# Designing a nanobody against TsaE

The target is tRNA threonylcarbamoyladenosine biosynthesis protein TsaE, from Pseudomonadota.

Target sequence: MSESLTINTNNLSDFKHTVELIATACSASVRIIFLSGELGAGKTEFARSWLRQRGIQGQIKSPSFSMVESYLDHDGQAIHHMDLYRINAVSEIRCLGLEDYIDDQLIIEWANKGIAELITCDLSITITPRGSDGRTLHLESKNNAVIEEIRNTLHHRSA

Starting nanobody, numbered sequentially along the chain: EVQLQASGGGLVQAGGSLRLSCAASRSIESFYAMGWYRQAPGKQRELVASILRLGSTVYPDSVKGRFAISRDNAENTVYLQMNSLKPEDTAVYYCNTVDDDDNQFWGQGTQVTVSS

Structure prediction before any mutation:
Amino acid sequence: MSESLTINTNNLSDFKHTVELIATACSASVRIIFLSGELGAGKTEFARSWLRQRGIQGQIKSPSFSMVESYLDHDGQAIHHMDLYRINAVSEIRCLGLEDYIDDQLIIEWANKGIAELITCDLSITITPRGSDGRTLHLESKNNAVIEEIRNTLHHRSA
Amino acid sequence: EVQLQASGGGLVQAGGSLRLSCAASRSIESFYAMGWYRQAPGKQRELVASILRLGSTVYPDSVKGRFAISRDNAENTVYLQMNSLKPEDTAVYYCNTVDDDDNQFWGQGTQVTVSS
């Protein structure tokens, strides 16, 4: 049985800080992350804040044209940021060479394009607008410990 | 030391509403996080709402859309509005705060009983 968590943020600064806490709570076993939401909901900003938390410095490029942008965190572990917005069929996802990425960390925007037929996520995050400047993040995981650790880190800051 | 005074519990029929209050003995702006936990007989204590210093709020899905946490910095008080109450919400509710050093402070419990 999966657990879930709802987080309401009031503005961009609050959103970025919240994403950094979520990333802090997630161990290396949280590898595959699905990001869902309408265009402009905050999926790319979520990915940027996550990458910053992992120690990525410098320019973080949107993968909208390249479909995949890859980084090494401060420990030398690979993180791949994918954007499937332009994908029209699951066969196109297979053509990206998914097997080259599956053992690393993956942050995937627009996962509703069929990637769930190929891989299972460890954490799913749906981002929706809330008022004029805020966002609601709805977090789901089949591993209850993931949600529990995020909840504890948000309220206590230490895990 | 920080003292937290919780109030507002009681008996209510299913579908009803209650508002819990938690008054703090010092400025609530000094805390990183404030929240409400509940514990039903035979169950572990669970967080049902949290508000962070910057204003983000956190809820488990079991209370999503029914519970709302808020605060009044001038009154040093945190509130939990509980709507559409269900018998499974029956529990002792505890106010909790966390400071910047991760020290936790707890209020006494207030009983909420929801009859069907």

Nothing here is measured: the structures and binding effects are all computational predictions.

## CDR2 and the contacts around His155

We begin with serine 56 to threonine and valine 98 to threonine. Ser56 hydrogen-bonds to the target's Asp14, and Val98 rests against its His155 and His156. Put simply, the binder is predicted to stick just as before, so the starting design remains our template. Thr56 gives up its bond, while Thr98 gains one to the target's His155 backbone. Loss and gain may cancel.

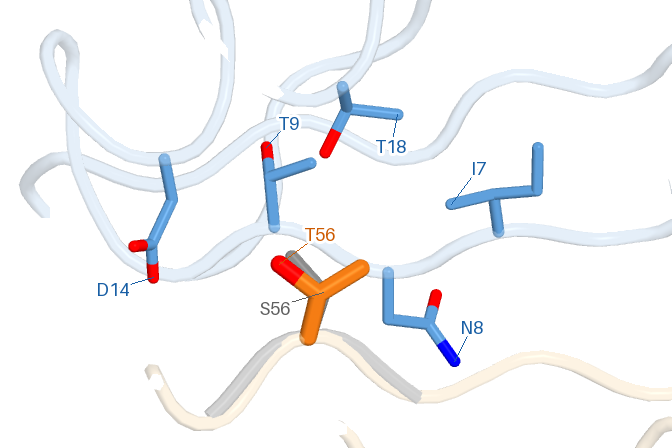
Serine 56 to threonine near the target's Asn8, Asp14 and Thr18, with the old side chain gray, the new one orange and target residues blue. Throughout, dashed lines are the polar contacts of just the one model drawn; some don't hold up in repeat predictions, and the text doesn't count them.

Next come methionine 34 to leucine and threonine 57 to glutamate. Met34 only grazes the target's His155, while Thr57 bonds to its Asn8 through both backbone and side chain. This design is a stronger predicted hit and becomes the template. Leu34 stays peripheral, but Glu57 keeps the backbone bond and forms a salt bridge with the target's Arg130. That charge pairing is the likelier explanation, though the edits are not tested separately.

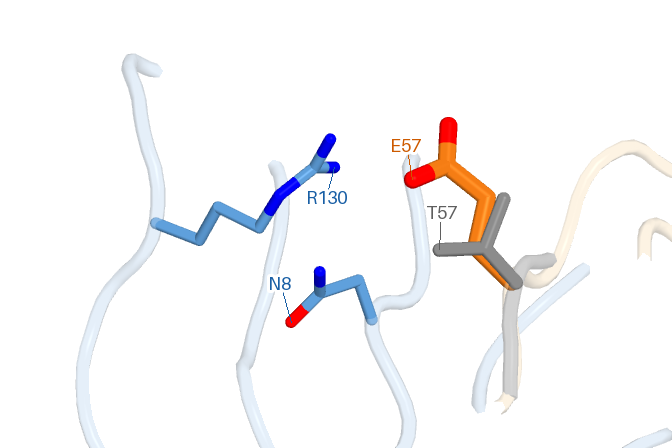
Threonine 57 to glutamate, with the target's Asn8 and Arg130.

Now take alanine 33 to serine, where the alanine lies against the target's His155. With serine in place, the binder is predicted to outperform the template, and we carry the edit forward. Ser33 keeps the packing and hydrogen-bonds to both the backbone and the ring of that histidine. A hydroxyl adds little bulk, so it probably satisfies these polar groups without crowding them.

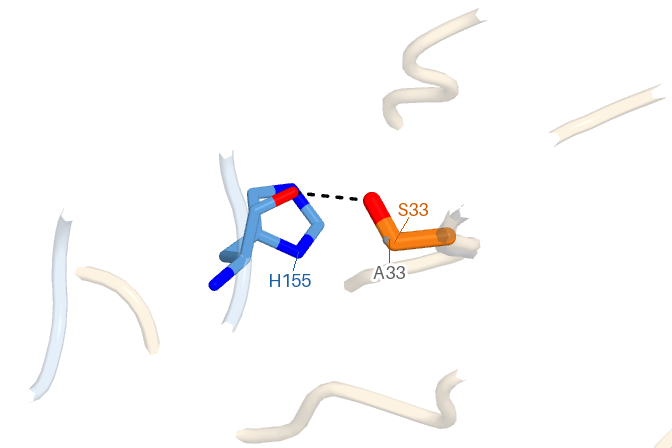
Alanine 33 to serine, beside the target's His155.

Staying in CDR1, we try tyrosine 32 to glutamine and serine 33 to tyrosine. Tyr32 bonds to the target's Leu154 backbone and lies along its His155, His156 and Arg157; Ser33 holds the same His155. These edits are predicted to make the binder stick far less tightly. Both positions lose their hydrogen bonds, and the binder's Tyr37 and Val58 lose contacts too. A large ring at 33 may pry the surfaces apart, but either edit could contribute.

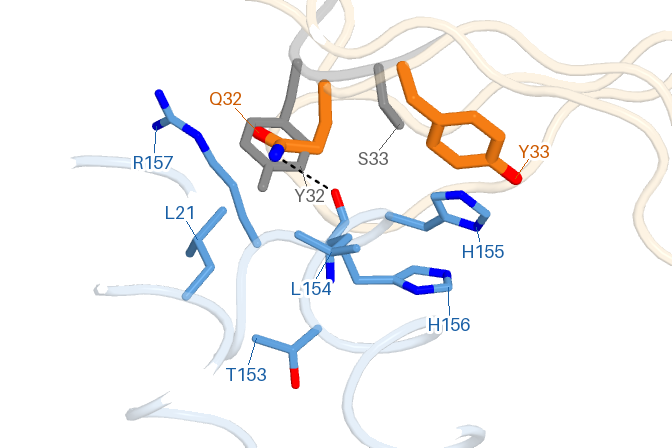
Tyrosine 32 to glutamine and serine 33 to tyrosine, around the target's Leu154 to Arg157.

In CDR3, consider valine 98 to histidine. The valine sits against the target's His155 and His156. The result is a far weaker predicted hit than the template. His98 hardly reaches either histidine, and the binder's Tyr32, Ser33 and Tyr37 each lose a contact. Since threonine is tolerated in our opening design, this position seems to need a compact shape more than a purely nonpolar surface.

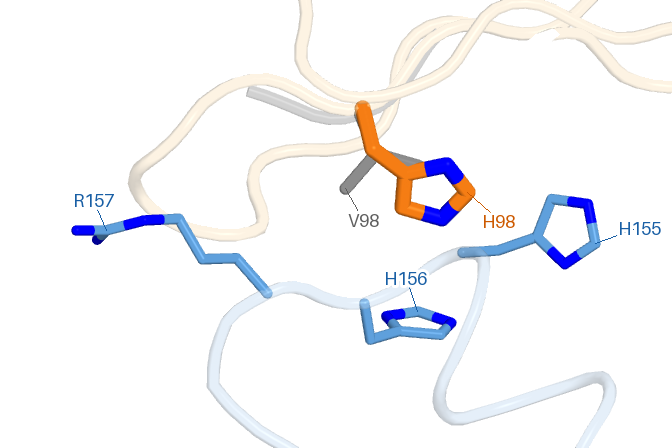
Valine 98 to histidine, with the target's His155, His156 and Arg157.

What about tyrosine 32 to lysine, on its own? The tyrosine spans the target's Leu154 to Arg157. With lysine there, the binder is expected to underperform the template. Lys32 touches only the target's His156, and the binder's Asp100 loses its salt bridge to Arg157. A flexible positive side chain probably replaces the ring poorly, especially near a target arginine.

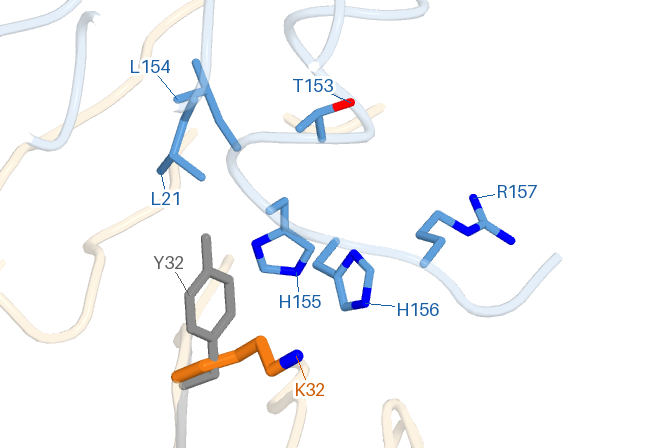
Tyrosine 32 to lysine, along the target's Leu154 to Arg157.

## The Arg130 side and the histidine site

Our next design combines serine 33 to asparagine with glutamate 57 to glutamine. Ser33 bonds to the target's His155, and Glu57 to its Asn8 and Arg130. In short, the binder is predicted to stick far less tightly. No reliable bound arrangement emerges, so we cannot read new contacts. Chemically, asparagine adds bulk and glutamine removes the charge behind the salt bridge; either might be responsible.

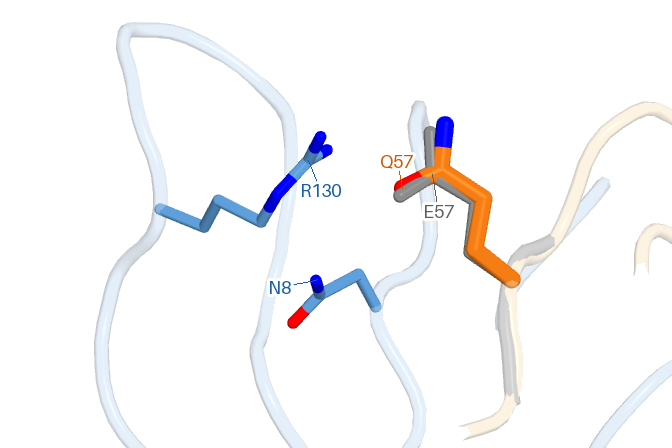
Glutamate 57 to glutamine, with the target's Asn8 and Arg130.

Further along CDR2 is tyrosine 59 to tryptophan. Tyr59 pairs its backbone with that of the target's Thr6. The tryptophan design is a much weaker predicted hit. The backbone bond survives, while the binder's Ser56 loses its bond to the target's Thr18, and Val98 its contact with His155. The larger ring may shift the binder, but the local contacts do not explain so large a drop.

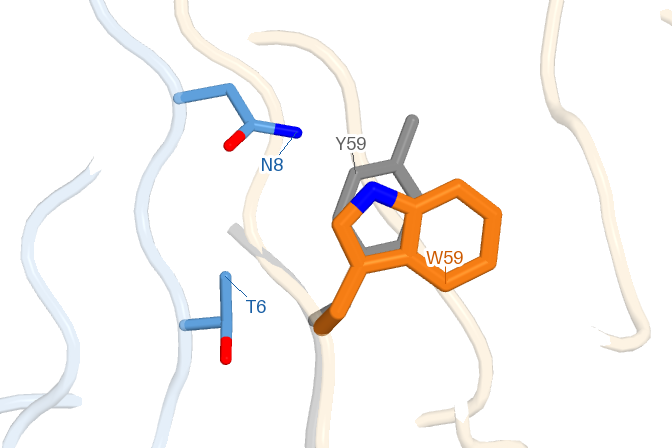
Tyrosine 59 to tryptophan, beside the target's Thr6 and Asn8.

Then we have glycine 35 to serine with aspartate 99 to phenylalanine. The old residues merely brush the target's His155 and Arg157, respectively. With these edits, the binder is predicted to fall far below the template. Its placement is too uncertain to assign contacts. Both edits add bulk and might disturb the binder's own loops, so a residue with little target contact is not necessarily free to change.

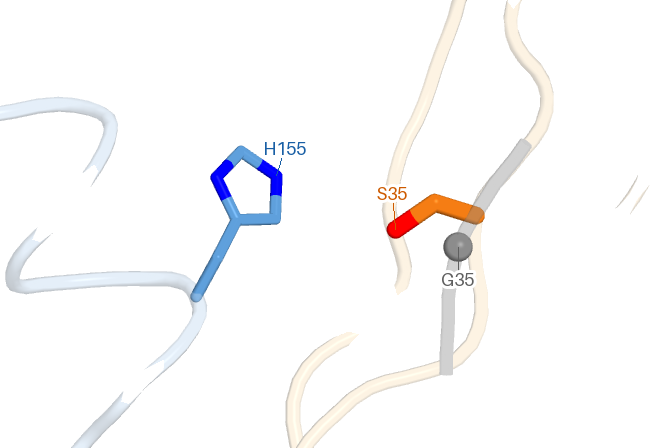
Glycine 35 to serine, near the target's His155.

We return to CDR2 for glutamate 57 to tyrosine. The glutamate pairs with the target's Asn8 backbone and Arg130 side chain. Put simply, this edit is predicted to loosen the binder's hold greatly, and no dependable docked structure results. This time the position changes alone. Tyrosine is bulky and neutral, which supports the inference that a negative charge suits this spot opposite an arginine.

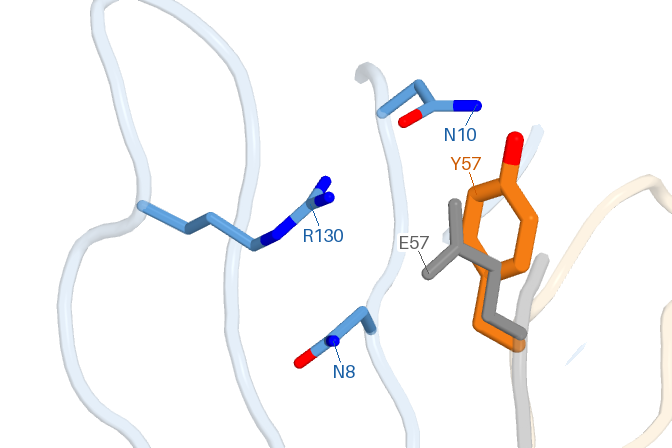
Glutamate 57 to tyrosine, laid onto the template's pose, with the target's Asn8, Asn10 and Arg130.

Now pair leucine 52 to isoleucine with asparagine 96 to threonine. Leu52 leans on the target's Leu154, and Asn96 hydrogen-bonds to its His155. This binder is a weaker predicted hit than the template. Ile52 touches both target residues, but Thr96 makes no lasting contact, and the binder's Tyr32 and Ser33 each lose a hydrogen bond. Extra packing apparently fails to repay the disrupted polar network, though we cannot apportion the loss between the edits.

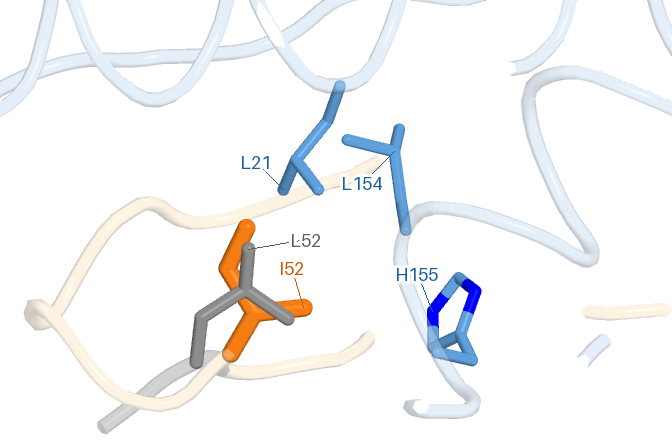
Leucine 52 to isoleucine, with the target's Leu21, Leu154 and His155.

## The target's C-terminal tail and the nearby loops

Here the edit is aspartate 100 to glutamine. Asp100 holds the target's Arg157 through a backbone hydrogen bond and a salt bridge. With glutamine in place, the binder is predicted to match the template, so we keep aspartate. Gln100 retains the backbone bond and replaces the salt bridge with a hydrogen bond, while the binder's Asp102 gains one to the target's Ser158. Neutral polar contacts seem able to substitute for charge here.

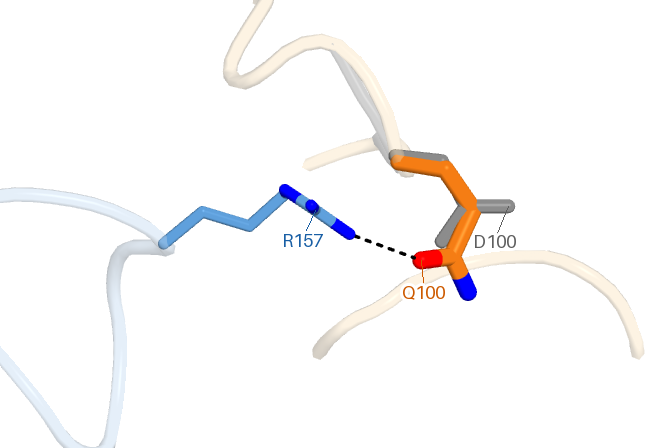
Aspartate 100 to glutamine, with the target's Arg157.

Compare serine 33 to threonine together with aspartate 100 to serine. The old residues bond to the target's His155 and Arg157, respectively. The prediction is that this binder sticks far less tightly. Thr33 preserves the serine's contacts, whereas Ser100 scarcely meets the arginine. That points to serine being too short at 100, although the extra methyl at 33 could also carry a cost.

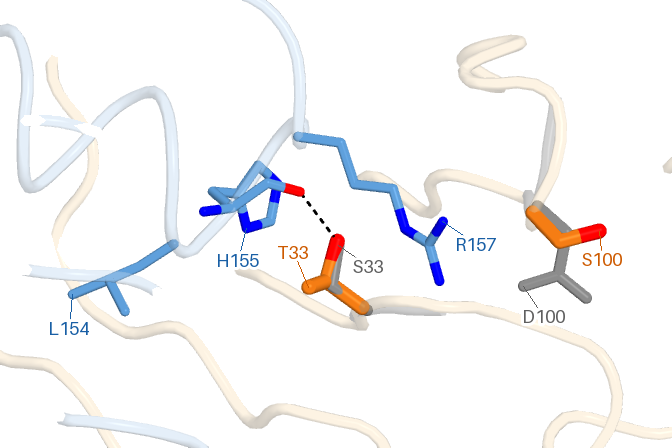
Serine 33 to threonine and aspartate 100 to serine, with the target's Leu154, His155 and Arg157.

Next are tyrosine 32 to aspartate and glutamine 104 to asparagine. Tyr32 covers the target's Leu154 to Arg157, and Gln104 rests on its His156. This design is a far weaker predicted hit. Asp32 instead meets the target's Ser158 and Ala159, and the shorter Asn104 nearly loses His156. The binder's Tyr37 hydrogen bond and Asp100 salt bridge also disappear. The tail seems to rearrange with less support, and neither edit can be singled out.

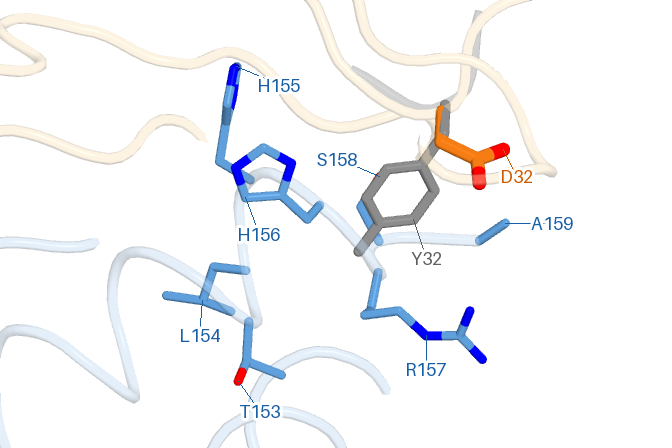
Tyrosine 32 to aspartate, along the target's Thr153 to Ala159.

We turn to serine 56 to alanine and glutamine 104 to glutamate. Ser56 hydrogen-bonds to the target's Asp14 and Thr18, while Gln104 lies against its His156. With both edits, the binder is predicted to outperform the template, and it becomes the new one. Ala56 bonds to Asp14 through its backbone, so the hydroxyl appears dispensable. Glu104 hydrogen-bonds to His156 as the binder's Tyr37 lets go of it. A carboxylate with glutamine's reach may suit that histidine, but the credit belongs to the pair.

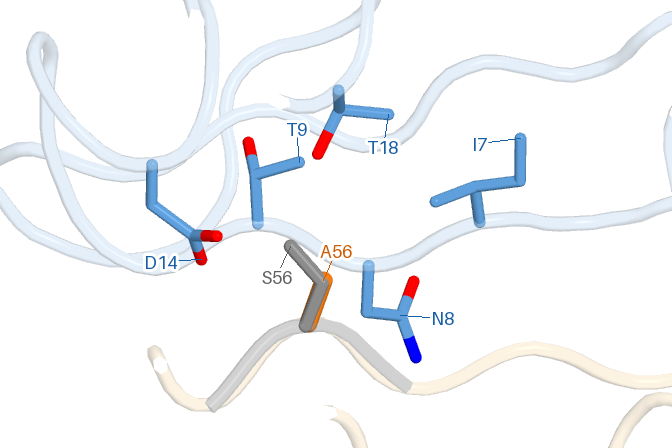
Serine 56 to alanine, near the target's Asn8, Asp14 and Thr18.

Back in CDR1, we try leucine 34 to glutamine. Leu34 makes only glancing contact with the target's His155. Simply put, the binder is predicted to stick as before, and leucine stays. Gln34 is just as peripheral. This side chain probably contributes little to the interface, which fits our reading that Glu57 drives the earlier paired gain.

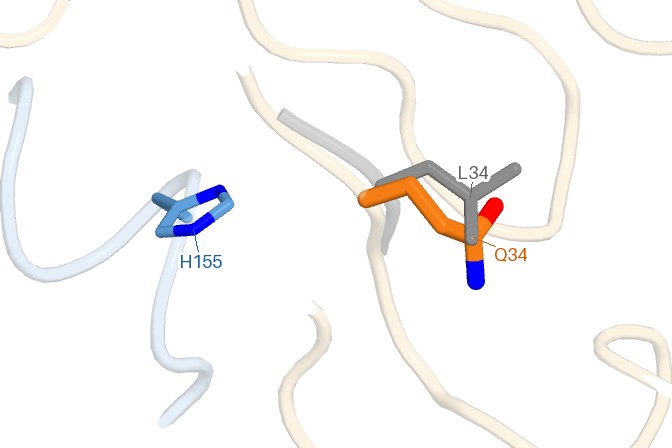
Leucine 34 to glutamine, near the target's His155.

Now consider tyrosine 32 to serine with serine 33 to alanine. Tyr32 lies along the target's Leu154 to Arg157, and Ser33 bonds to its His155. The design is a comparable predicted hit, so the template stands. Ala33 keeps only the packing, and the binder's Asp100 releases the target's Arg157. Meanwhile Ser32 meets the target's Ser158 and Ala159, and the binder's Leu52 also reaches Ser158. A rearranged tail may compensate, but the Asp32 design makes similar contacts and fares far worse, so contacts alone do not explain the tie.

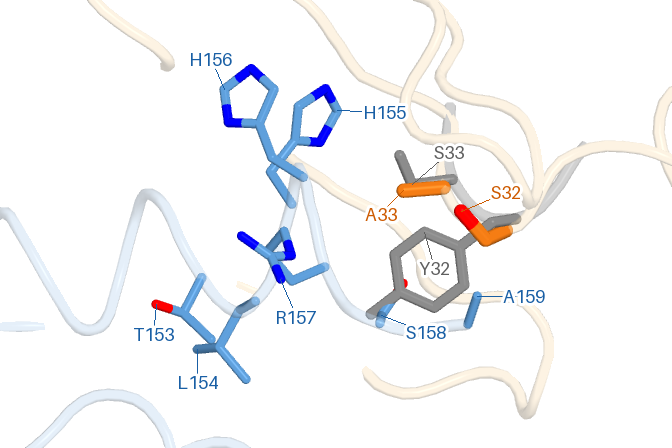
Tyrosine 32 to serine and serine 33 to alanine, along the target's Thr153 to Ala159.

## The whole interface

The best design carries alanine 33 to serine, methionine 34 to leucine, serine 56 to alanine, threonine 57 to glutamate and glutamine 104 to glutamate. It is predicted to bind far better than the starting nanobody, with a confidently modelled interface.

Its sequence: EVQLQASGGGLVQAGGSLRLSCAASRSIESFYSLGWYRQAPGKQRELVASILRLGAEVYPDSVKGRFAISRDNAENTVYLQMNSLKPEDTAVYYCNTVDDDDNEFWGQGTQVTVSS

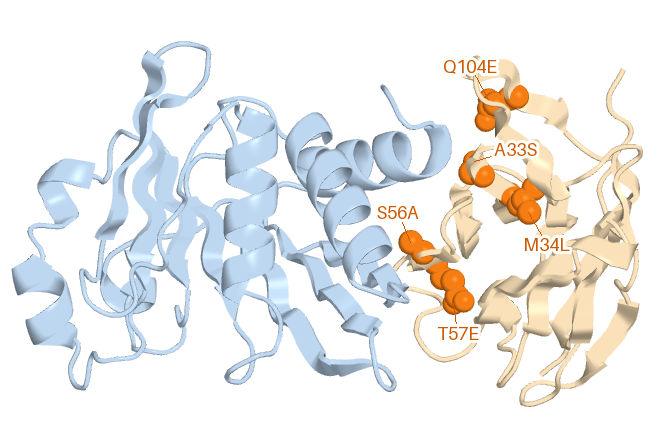
The final complex, with the target pale blue, the binder pale orange and side chains that differ from the start as orange spheres.

So what does TsaE want? The predictions favor a close fit around its His155, with hydrogen bonds from the binder's Ser33, Ser50 and Asn96 and packing from Tyr37 and Leu47. Beside these, they favor a compact residue at binder position 98 and tyrosine at 32, although serine there ties in one combination.

Along the target's Thr6 to Asn8 strand, they favor backbone pairing from binder positions 57 and 59, with glutamate at 57 facing the target's Arg130 and Val58 supplying nonpolar packing. Alanine suffices at 56. At the target's tail, they favor polar binder side chains with enough reach: aspartate or glutamine at 100 for Arg157, and glutamate at 104 for His156.

They disfavor lysine at binder position 32, tyrosine at 57, tryptophan at 59 and histidine at 98. Paired edits also caution against enlarging position 33 beyond serine or shortening the side chains at 100 and 104.